A tyrosine on the first helix of the bacterial RNA-binding protein KhpA marked the site addressed here. Together with a nearby phenylalanine and the aliphatic residues of a second helix, it formed a largely hydrophobic surface edged by lysine and arginine. An 82-residue helical minibinder was edited against this surface, and each mutant was made from the best design so far and compared with it. All structures and binding effects described here were computed, and none was measured.

Target sequence: MAQESDVAFLEYVVKALVDAPDDVKINRTVDEMGVLLTLSISPVDMGKVIGRSGNTAKAIRTLLRVVGMKNNARVNLKINEPEGGTRPERSATKSVDEAMEDLKI

Starting binder: SAREVVRKILKFLNKGMPSLRKALMREIVAAGLGPATGVEDDNPDVDAYVDALTPRQLDRILDLIATGGDSFRRRMAAIANQ

In silico complex, binder last:
């Protein structure tokens, strides 16, 4: 279960938060810096995962790091910009990215 | 909602990492954000625990996890490695 614990945690929590659970996709990559989980979700669910002032996403990141340490892995979370977003850098994505910039992967 | 986030966190940890679930609940109790009931049980009623929390308590629990810093993270990780 070692490799699956980080993905399983993220999937379990995120799918419970979103209205489109079938759009939740998690890509896991490993390099010399550690494990990177890249989360993709429907644009309509982004606010549900980020939460007020980004606190939901920050809590998920903190616990992912703890879960990863059980497997001696440094786990980092990246939340992809929504597919088909019209303003990837200025409108909604700007405020989201800046709210999470200190924890962004 | 914050209630469902906290519920899923506790249920996941209790199933796969019960020592970590106990540690998180101890942090919640130490912060004054929830009752000590069931914290040390091996199979607590997570739904009852979470359903008894107020929305303010739930928001503060998420803040605790999000902003707990290196001390919180290190304490939780030490337990996860046991």
């Amino acid at each position: 279960m070692a490799q699956e614990s980080d993905v399983a945690f993220l999937e379990y929590v995120v799918k419970a938060l979103v209205d489109a659970p079938d759009d939740v996709k998690i890509n896991r990559t490993v390099d010399e810096m550690g494990v990177l989980l890249t989360l993709s979700i429907s644009p309509v669910d982004m606010g549900k995962v980020i939460g007020r002032s980004g606190n939901t996403a920050k809590a998920i990141r903190t616990l992912l790091r703890v879960v990863g340490m059980k497997n001696n892995a440094r786990v980092n979370l990246k939340i992809n910009e929504p597919e088909g977003g019209t303003r990837p850098e200025r409108s909604a994505t700007k405020s989201v990215d800046e709210a999470m910039e200190d924890l962004k992967i | 909602s914050a209630r469902e986030v906290v519920r899923k966190i506790l249920k996941f940890l209790n199933k796969g990492m019960p020592s970590l679930r106990k540690a998180l609940m101890r942090e919640i109790v130490a912060a004054g954000l929830g009752p000590a009931t069931g914290v040390e049980d091996d199979n607590p009623d997570v739904d009852a625990y979470v359903d008894a929390l107020t929305p303010r308590q739930l928001d503060r629990i998420l803040d605790l996890i999000a902003t707990g810093g290196d001390s919180f993270r290190r304490r939780m990780a030490a337990i996860a490695n046991q």

In the starting model, binder helix 1 lay against the target's F9, Y12 and their neighbors, while binder helices 4 and 5 followed the target helix running from N55 to K70. Edited residues always belong to the binder.

The first mutant carried K11R, at a helix 1 lysine that only grazed the target's Y12. It ranked about the same as the start and was not kept. The arginine did rest against that tyrosine, but the fuller contact brought no evident benefit.

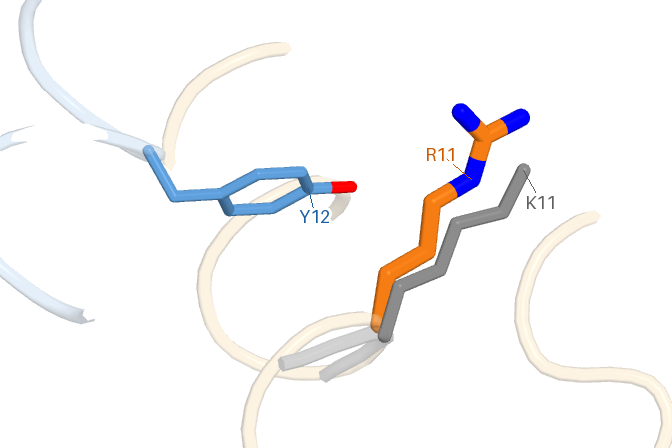
K11R beside the target's Y12, with the old side chain in gray, the new one in orange and target residues in blue. These views use one predicted model apiece and draw its polar contacts as dashes; the text follows the consensus of the predictions, so the two can differ.

V5I and L20G came together. V5, in helix 1, had touched the target's L17 and T56, and L20, in helix 2, its V66. Predicted affinity fell, and the mutant could not be placed reliably on the target. Glycine removes a hydrophobic side chain and tends to loosen helices, while isoleucine adds bulk, so either edit could have been responsible.

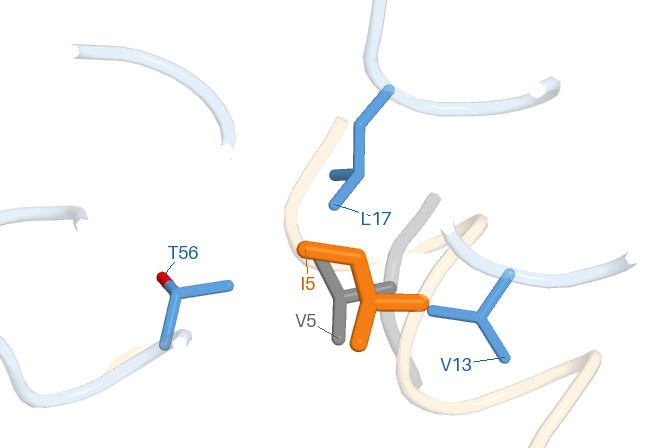
V5I near the target's V13, L17 and T56.

The next mutant paired K8L with N81W. K8, in helix 1, had lain against the target's Y12, V13 and A16, while N81, at the end of helix 5, had brushed its M69 and K70. The ranking hardly moved. Leucine met the target's Y12, A16 and L17, and tryptophan settled on M69 and K70, but the binder's I9 lost contact with the target's F9. Gains and losses may have canceled, and neither edit was kept.

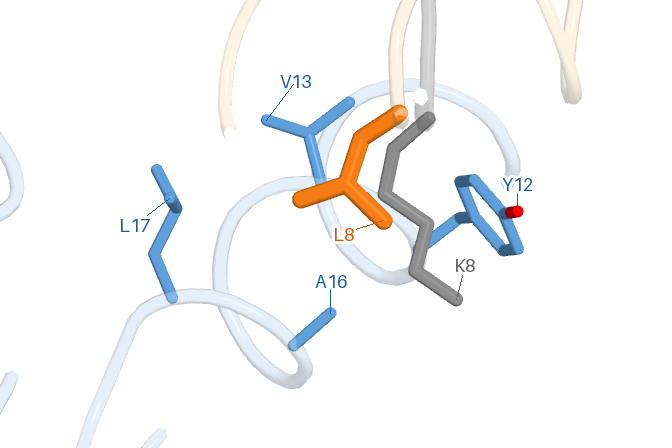
K8L among the target's Y12, V13, A16 and L17.

K8F replaced the same lysine, this time alongside A66W, at a helix 4 alanine that had touched the target's K58. This mutant ranked far worse. No dependable model of the complex emerged. Crowding by one or both new rings was plausible, although the pair could not show which.

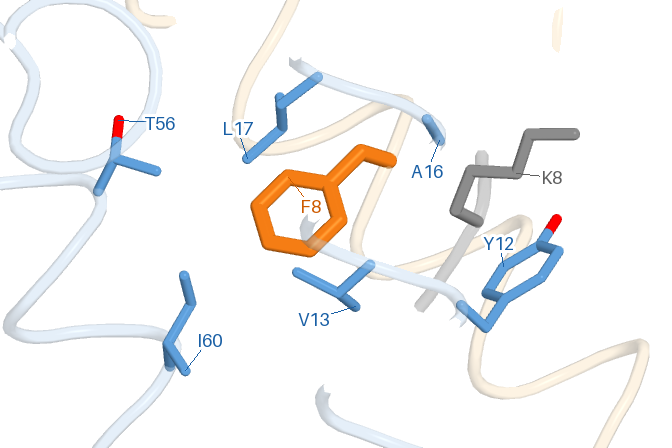
K8F with the target's Y12, V13, A16, L17, T56 and I60.

I65L altered a helix 4 residue that had sat against the target's A59, T62 and L63, with a backbone hydrogen bond to T62. Predicted affinity was essentially unchanged, and isoleucine stayed. Leucine kept the hydrogen bond and the packing against A59 and L63, though not against T62, suggesting that the exact branching mattered little.

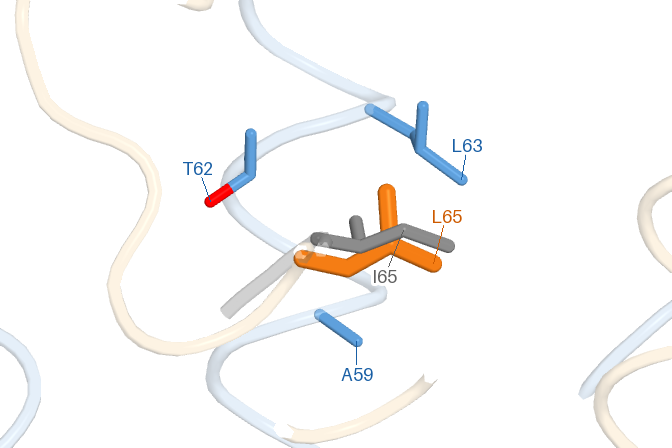
I65L against the target's A59, T62 and L63.

In helix 5, M76Y was combined with N81V. M76 had rested on the target's V66, and N81 had skimmed its M69 and K70. The pair ranked level with the start and was set aside. Both new side chains made only glancing contact. Elsewhere, the binder's G16 gained a backbone hydrogen bond to the target's K70 and the binder's F72 reached the target's L63, while I65 in the binder lost its backbone hydrogen bond, in what looked like an even trade.

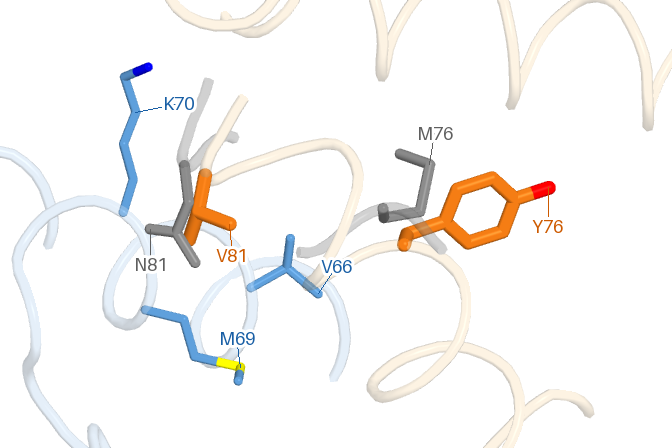
N81V and M76Y near the target's V66, M69 and K70.

I65Q put an amide where isoleucine had met the target's A59, T62 and L63. Predicted affinity fell sharply, and the binding arrangement became uncertain. Since leucine had been tolerated, polarity was the likely problem: burying an amide costs it its hydrogen bonds to water, which a mostly nonpolar patch cannot replace.

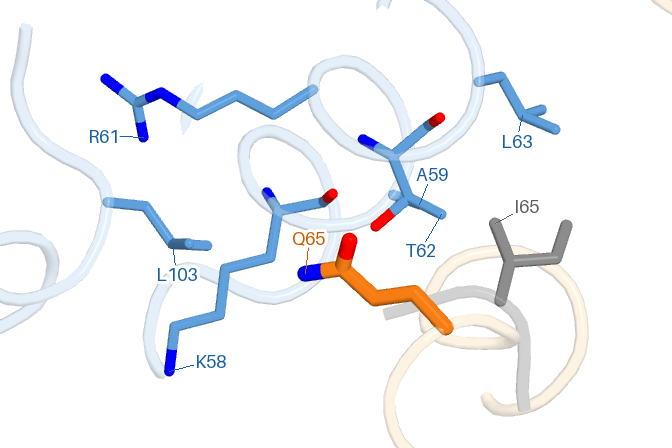
I65Q laid onto the earlier design's pose, with target residues including A59, T62 and L63.

F12W enlarged a helix 1 ring that had rested against the target's A8, F9 and Y12. The mutant ranked on a par with the start, and phenylalanine remained in place. Tryptophan kept all three partners and also reached the target's S5. Farther away, the binder's A80 came to lie on the target's K70, while the binder's F72 parted from the target's T62. This patch seemed to have room for a larger aromatic side chain without rewarding it.

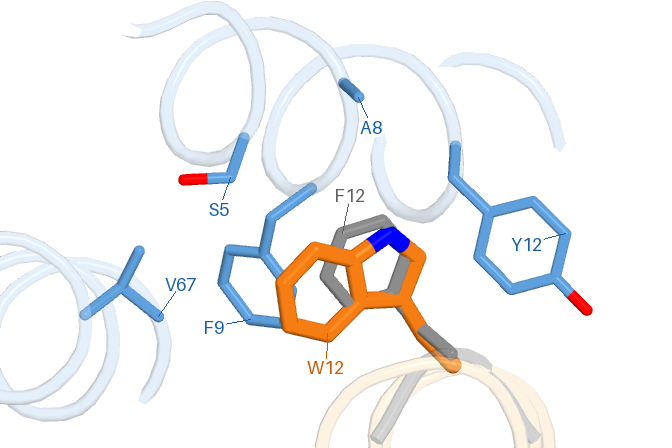
F12W with the target's S5, A8, F9, Y12 and V67.

M17L and F72Y changed a loop methionine that had touched the target's V67 and K70 and a helix 5 phenylalanine that had touched its T62. The mutant ranked far worse, with no trustworthy pose to inspect. Branched leucine may have fitted less well than flexible methionine, or the new hydroxyl may have lacked a partner, but the two effects were not separated.

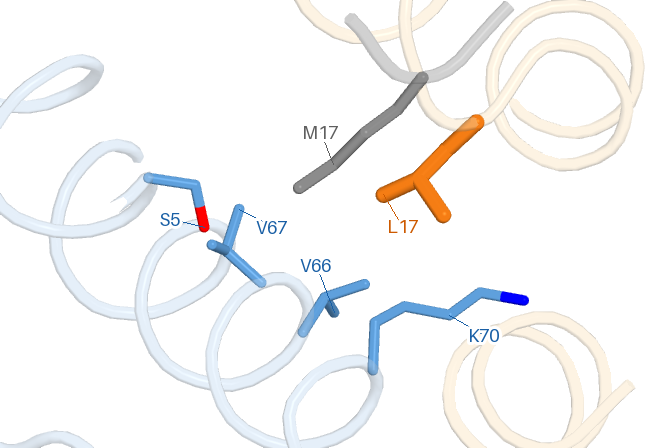
M17L near the target's S5, V66, V67 and K70.

A66W was then made alone, at the alanine next to the target's K58. Predicted affinity fell steeply, again without a reliable complex. Tryptophan was probably too bulky for the close approach of helix 4 to the target. This edit could account for the earlier result with K8F, leaving the effect of that phenylalanine unknown.

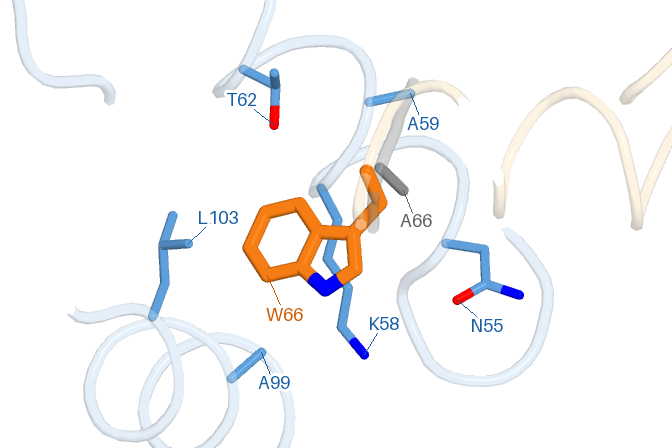
A66W with nearby target residues, including N55, K58, A59 and T62.

Another mutant joined A66W to F12Y and D63S. The binder's F12 had contacted the target's A8, F9 and Y12, D63 in helix 4 had hydrogen-bonded to the target's N55, and A66 had touched the target's K58. It ranked worse than the start. The new tyrosine hydrogen-bonded to the backbone of the target's S5 and stayed against both aromatic rings, serine kept the bond to N55, and tryptophan lay on N55 and K58. The binder's I65 lost its backbone hydrogen bond, hinting that making room for tryptophan disturbed helix 4.

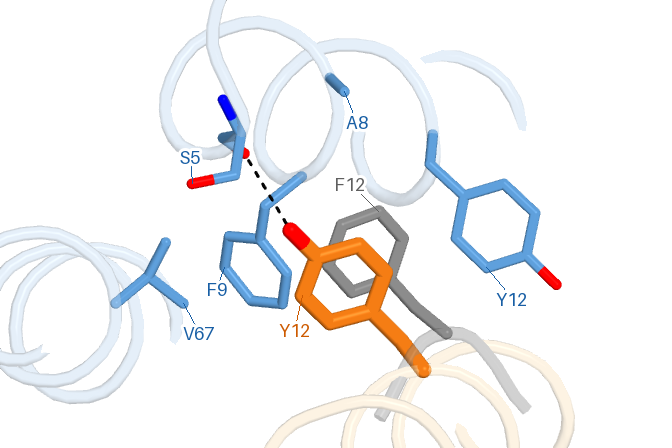
F12Y beside the target's S5, A8, F9 and Y12.

A77V enlarged a helix 5 alanine that had touched the target's M69. Predicted affinity rose, and this mutant became the best design so far. Valine kept the same partner, and the binder's A80 now nestled against the target's K70. A little more hydrocarbon probably gave a snugger fit at this end of the target helix.

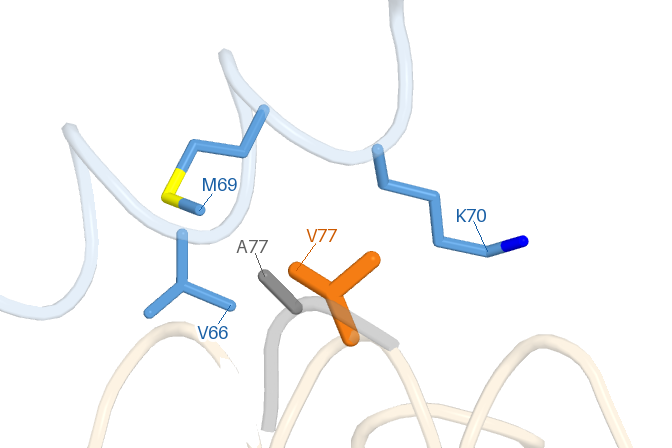
A77V near the target's V66, M69 and K70.

On that background came E4R and K8A, both in helix 1. E4 had made no lasting contact, whereas K8 had lain on the target's Y12, V13 and A16. The mutant ranked far better, and both edits were carried forward. Arginine hydrogen-bonded to the backbone of the target's A16 and leaned on L17, while alanine touched Y12 and V13. The binder's I9 and K11 also gained contacts, with the target's V13 and Y12 respectively. The arginine may have supplied a useful anchor, or removing the long lysine may have let the helix settle closer.

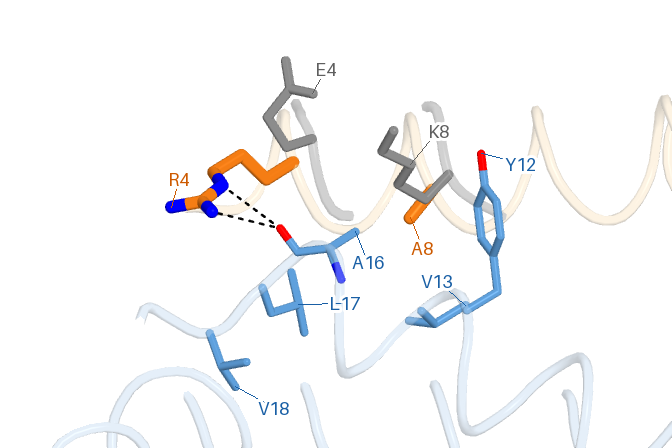
K8A and E4R with the target's Y12, V13, A16 and L17.

K11R, L13F and G16Y followed in the same helix. K11 by now touched the target's Y12, while L13 and G16 had no consistent partner. Predicted affinity rose, and all three edits entered the best design so far. Phenylalanine reached the target's F9, L63 and V67, arginine stayed on Y12, and the new tyrosine found no stable contact, while the binder's I9 let go of the target's V13. A ring bridging both target helices was the likeliest explanation, especially as K11R had been neutral earlier, but L13F was not tested alone.

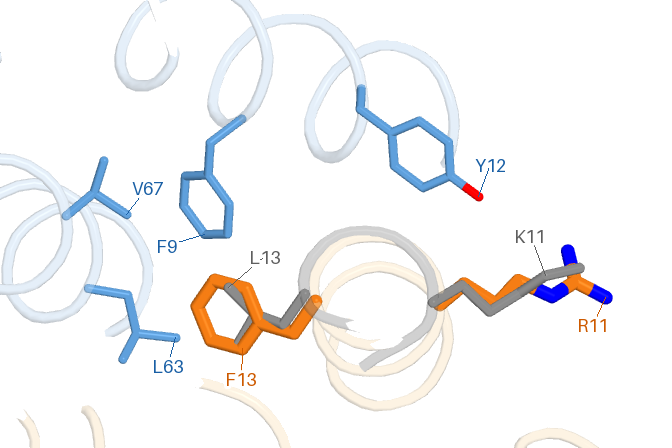
L13F and K11R with the target's F9, Y12, L63 and V67.

R4E restored glutamate where arginine had bonded to the backbone of the target's A16 and touched its L17. The ranking held steady, and arginine was retained. Glutamate lost the hydrogen bond and scarcely reached L17. Those interactions therefore seemed dispensable, which pointed to K8A as the main source of the earlier large gain.

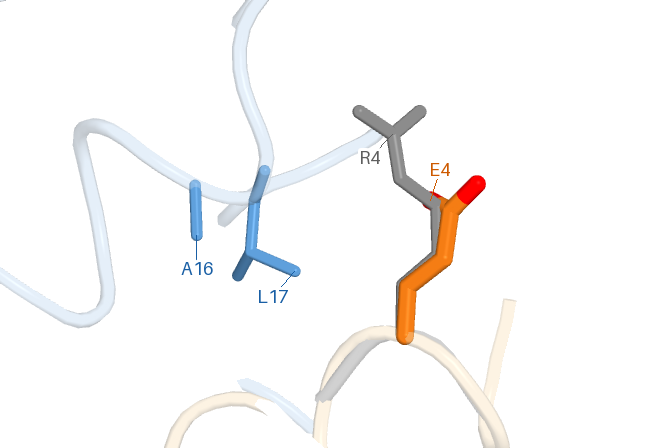
R4E beside the target's A16 and L17.

R11F exchanged the arginine lying on the target's Y12 for an aromatic ring. Predicted affinity neither rose nor fell appreciably, so the edit was dropped. Phenylalanine took over that contact, and the binder's A8 also touched the tyrosine. With lysine, arginine and phenylalanine behaving alike, position 11 appeared not to depend on charge.

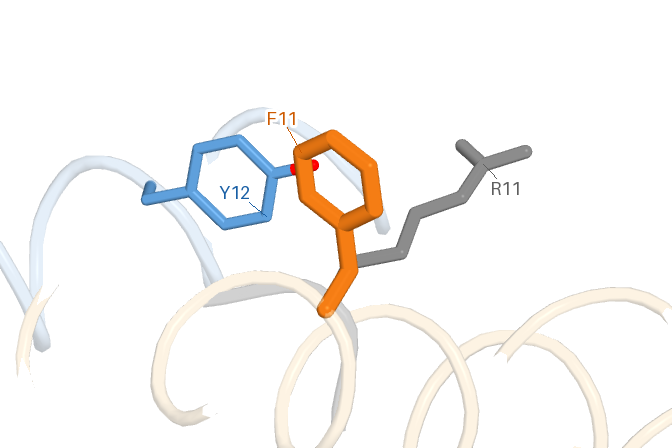
R11F against the target's Y12.

F12V was paired with R73T. The binder's F12 had touched the target's A8, F9 and Y12, and R73, in helix 5, had stretched across the target's T62, R65, V66 and M69, close to the positive charge of R65. The mutant ranked about the same and was not adopted. Valine kept both aromatic partners, while threonine hydrogen-bonded to R65 and still met V66 and M69. The binder's M17 gained the target's F9, and the binder's F13 lost the target's V67. Relief of charge repulsion may have offset the reduced packing.

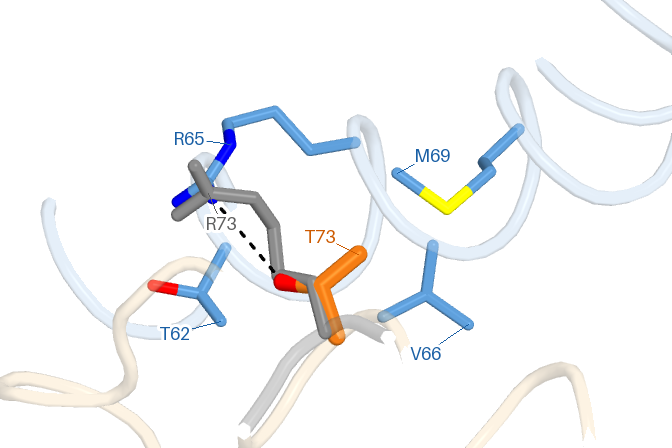
R73T with the target's T62, R65, V66 and M69.

V5I, R11M and L20W were made together. V5 had touched the target's L17 and T56, R11 its Y12, and L20 its V66, V67 and K70. Predicted affinity fell a long way. Yet all three positions kept their partners, and isoleucine even added the target's V13 and I60, so the contacts did not explain the result. Strain from the larger side chains at positions 5 or 20 was one possibility.

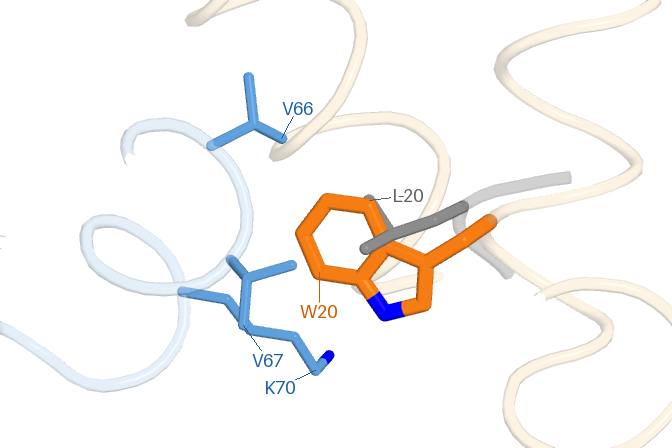
L20W near the target's V66, V67 and K70.

A8K, F13I and M17Y replaced an alanine touching the target's V13, a phenylalanine spanning its F9, L63 and V67, and a methionine on its V67. This combination ranked far worse. Lysine returned to the target's Y12, V13 and A16, isoleucine made no persistent contact, and tyrosine hydrogen-bonded to the target's S5 while touching V67 and K70. The binder's L20 also lost the target's V67. Losing the ring and restoring the lysine fitted the earlier interpretations, although M17Y could have contributed too.

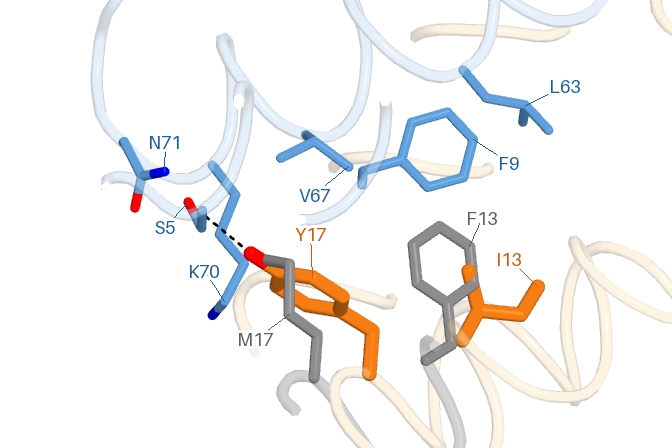
M17Y and F13I with target residues including S5, F9, L63, V67 and K70.

The best design overall carried E4R, K8A, K11R, L13F, G16Y and A77V. It ranked far better than the start, and its interface was predicted with confidence, including a salt bridge between the binder's D59 and the target's R52.

Final binder: SARRVVRAILRFFNKYMPSLRKALMREIVAAGLGPATGVEDDNPDVDAYVDALTPRQLDRILDLIATGGDSFRRRMVAIANQ

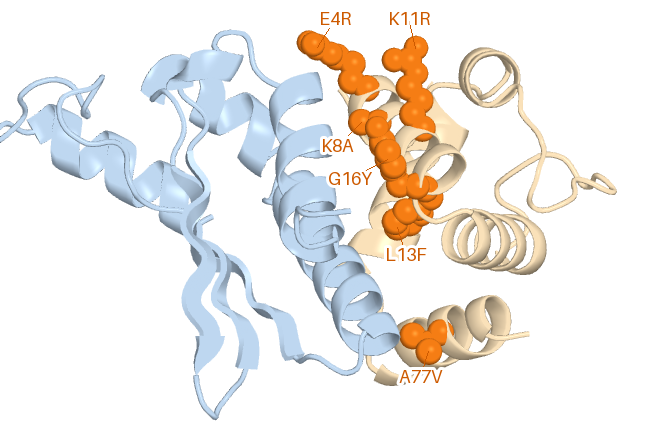
The whole final complex, with the target in pale blue, the binder in pale orange and side chains that differ from the start as orange spheres.

Taken together, the predictions favored a binder that covered the hydrophobic faces of both target helices with side chains of carefully matched size. In binder helix 1, that appeared to mean a small residue at position 8, facing the target's V13, and an aromatic ring at 13, reaching its F9, L63 and V67, though both inferences came from combined edits. Single edits supported an aliphatic residue at 65, against the target's A59 and L63, alanine over tryptophan at 66, and valine over alanine at 77, against its M69. Binder positions 4 and 11 were permissive, and position 12 accepted hydrophobic side chains of different sizes.

The clearest things to avoid were a polar amide at binder position 65 and a bulky ring at 66. Every mutant that altered the binder's V5, M17 or L20 also ranked worse, so the predictions favored leaving them in place, although none was changed alone. Extra contacts or hydrogen bonds did not by themselves raise predicted affinity.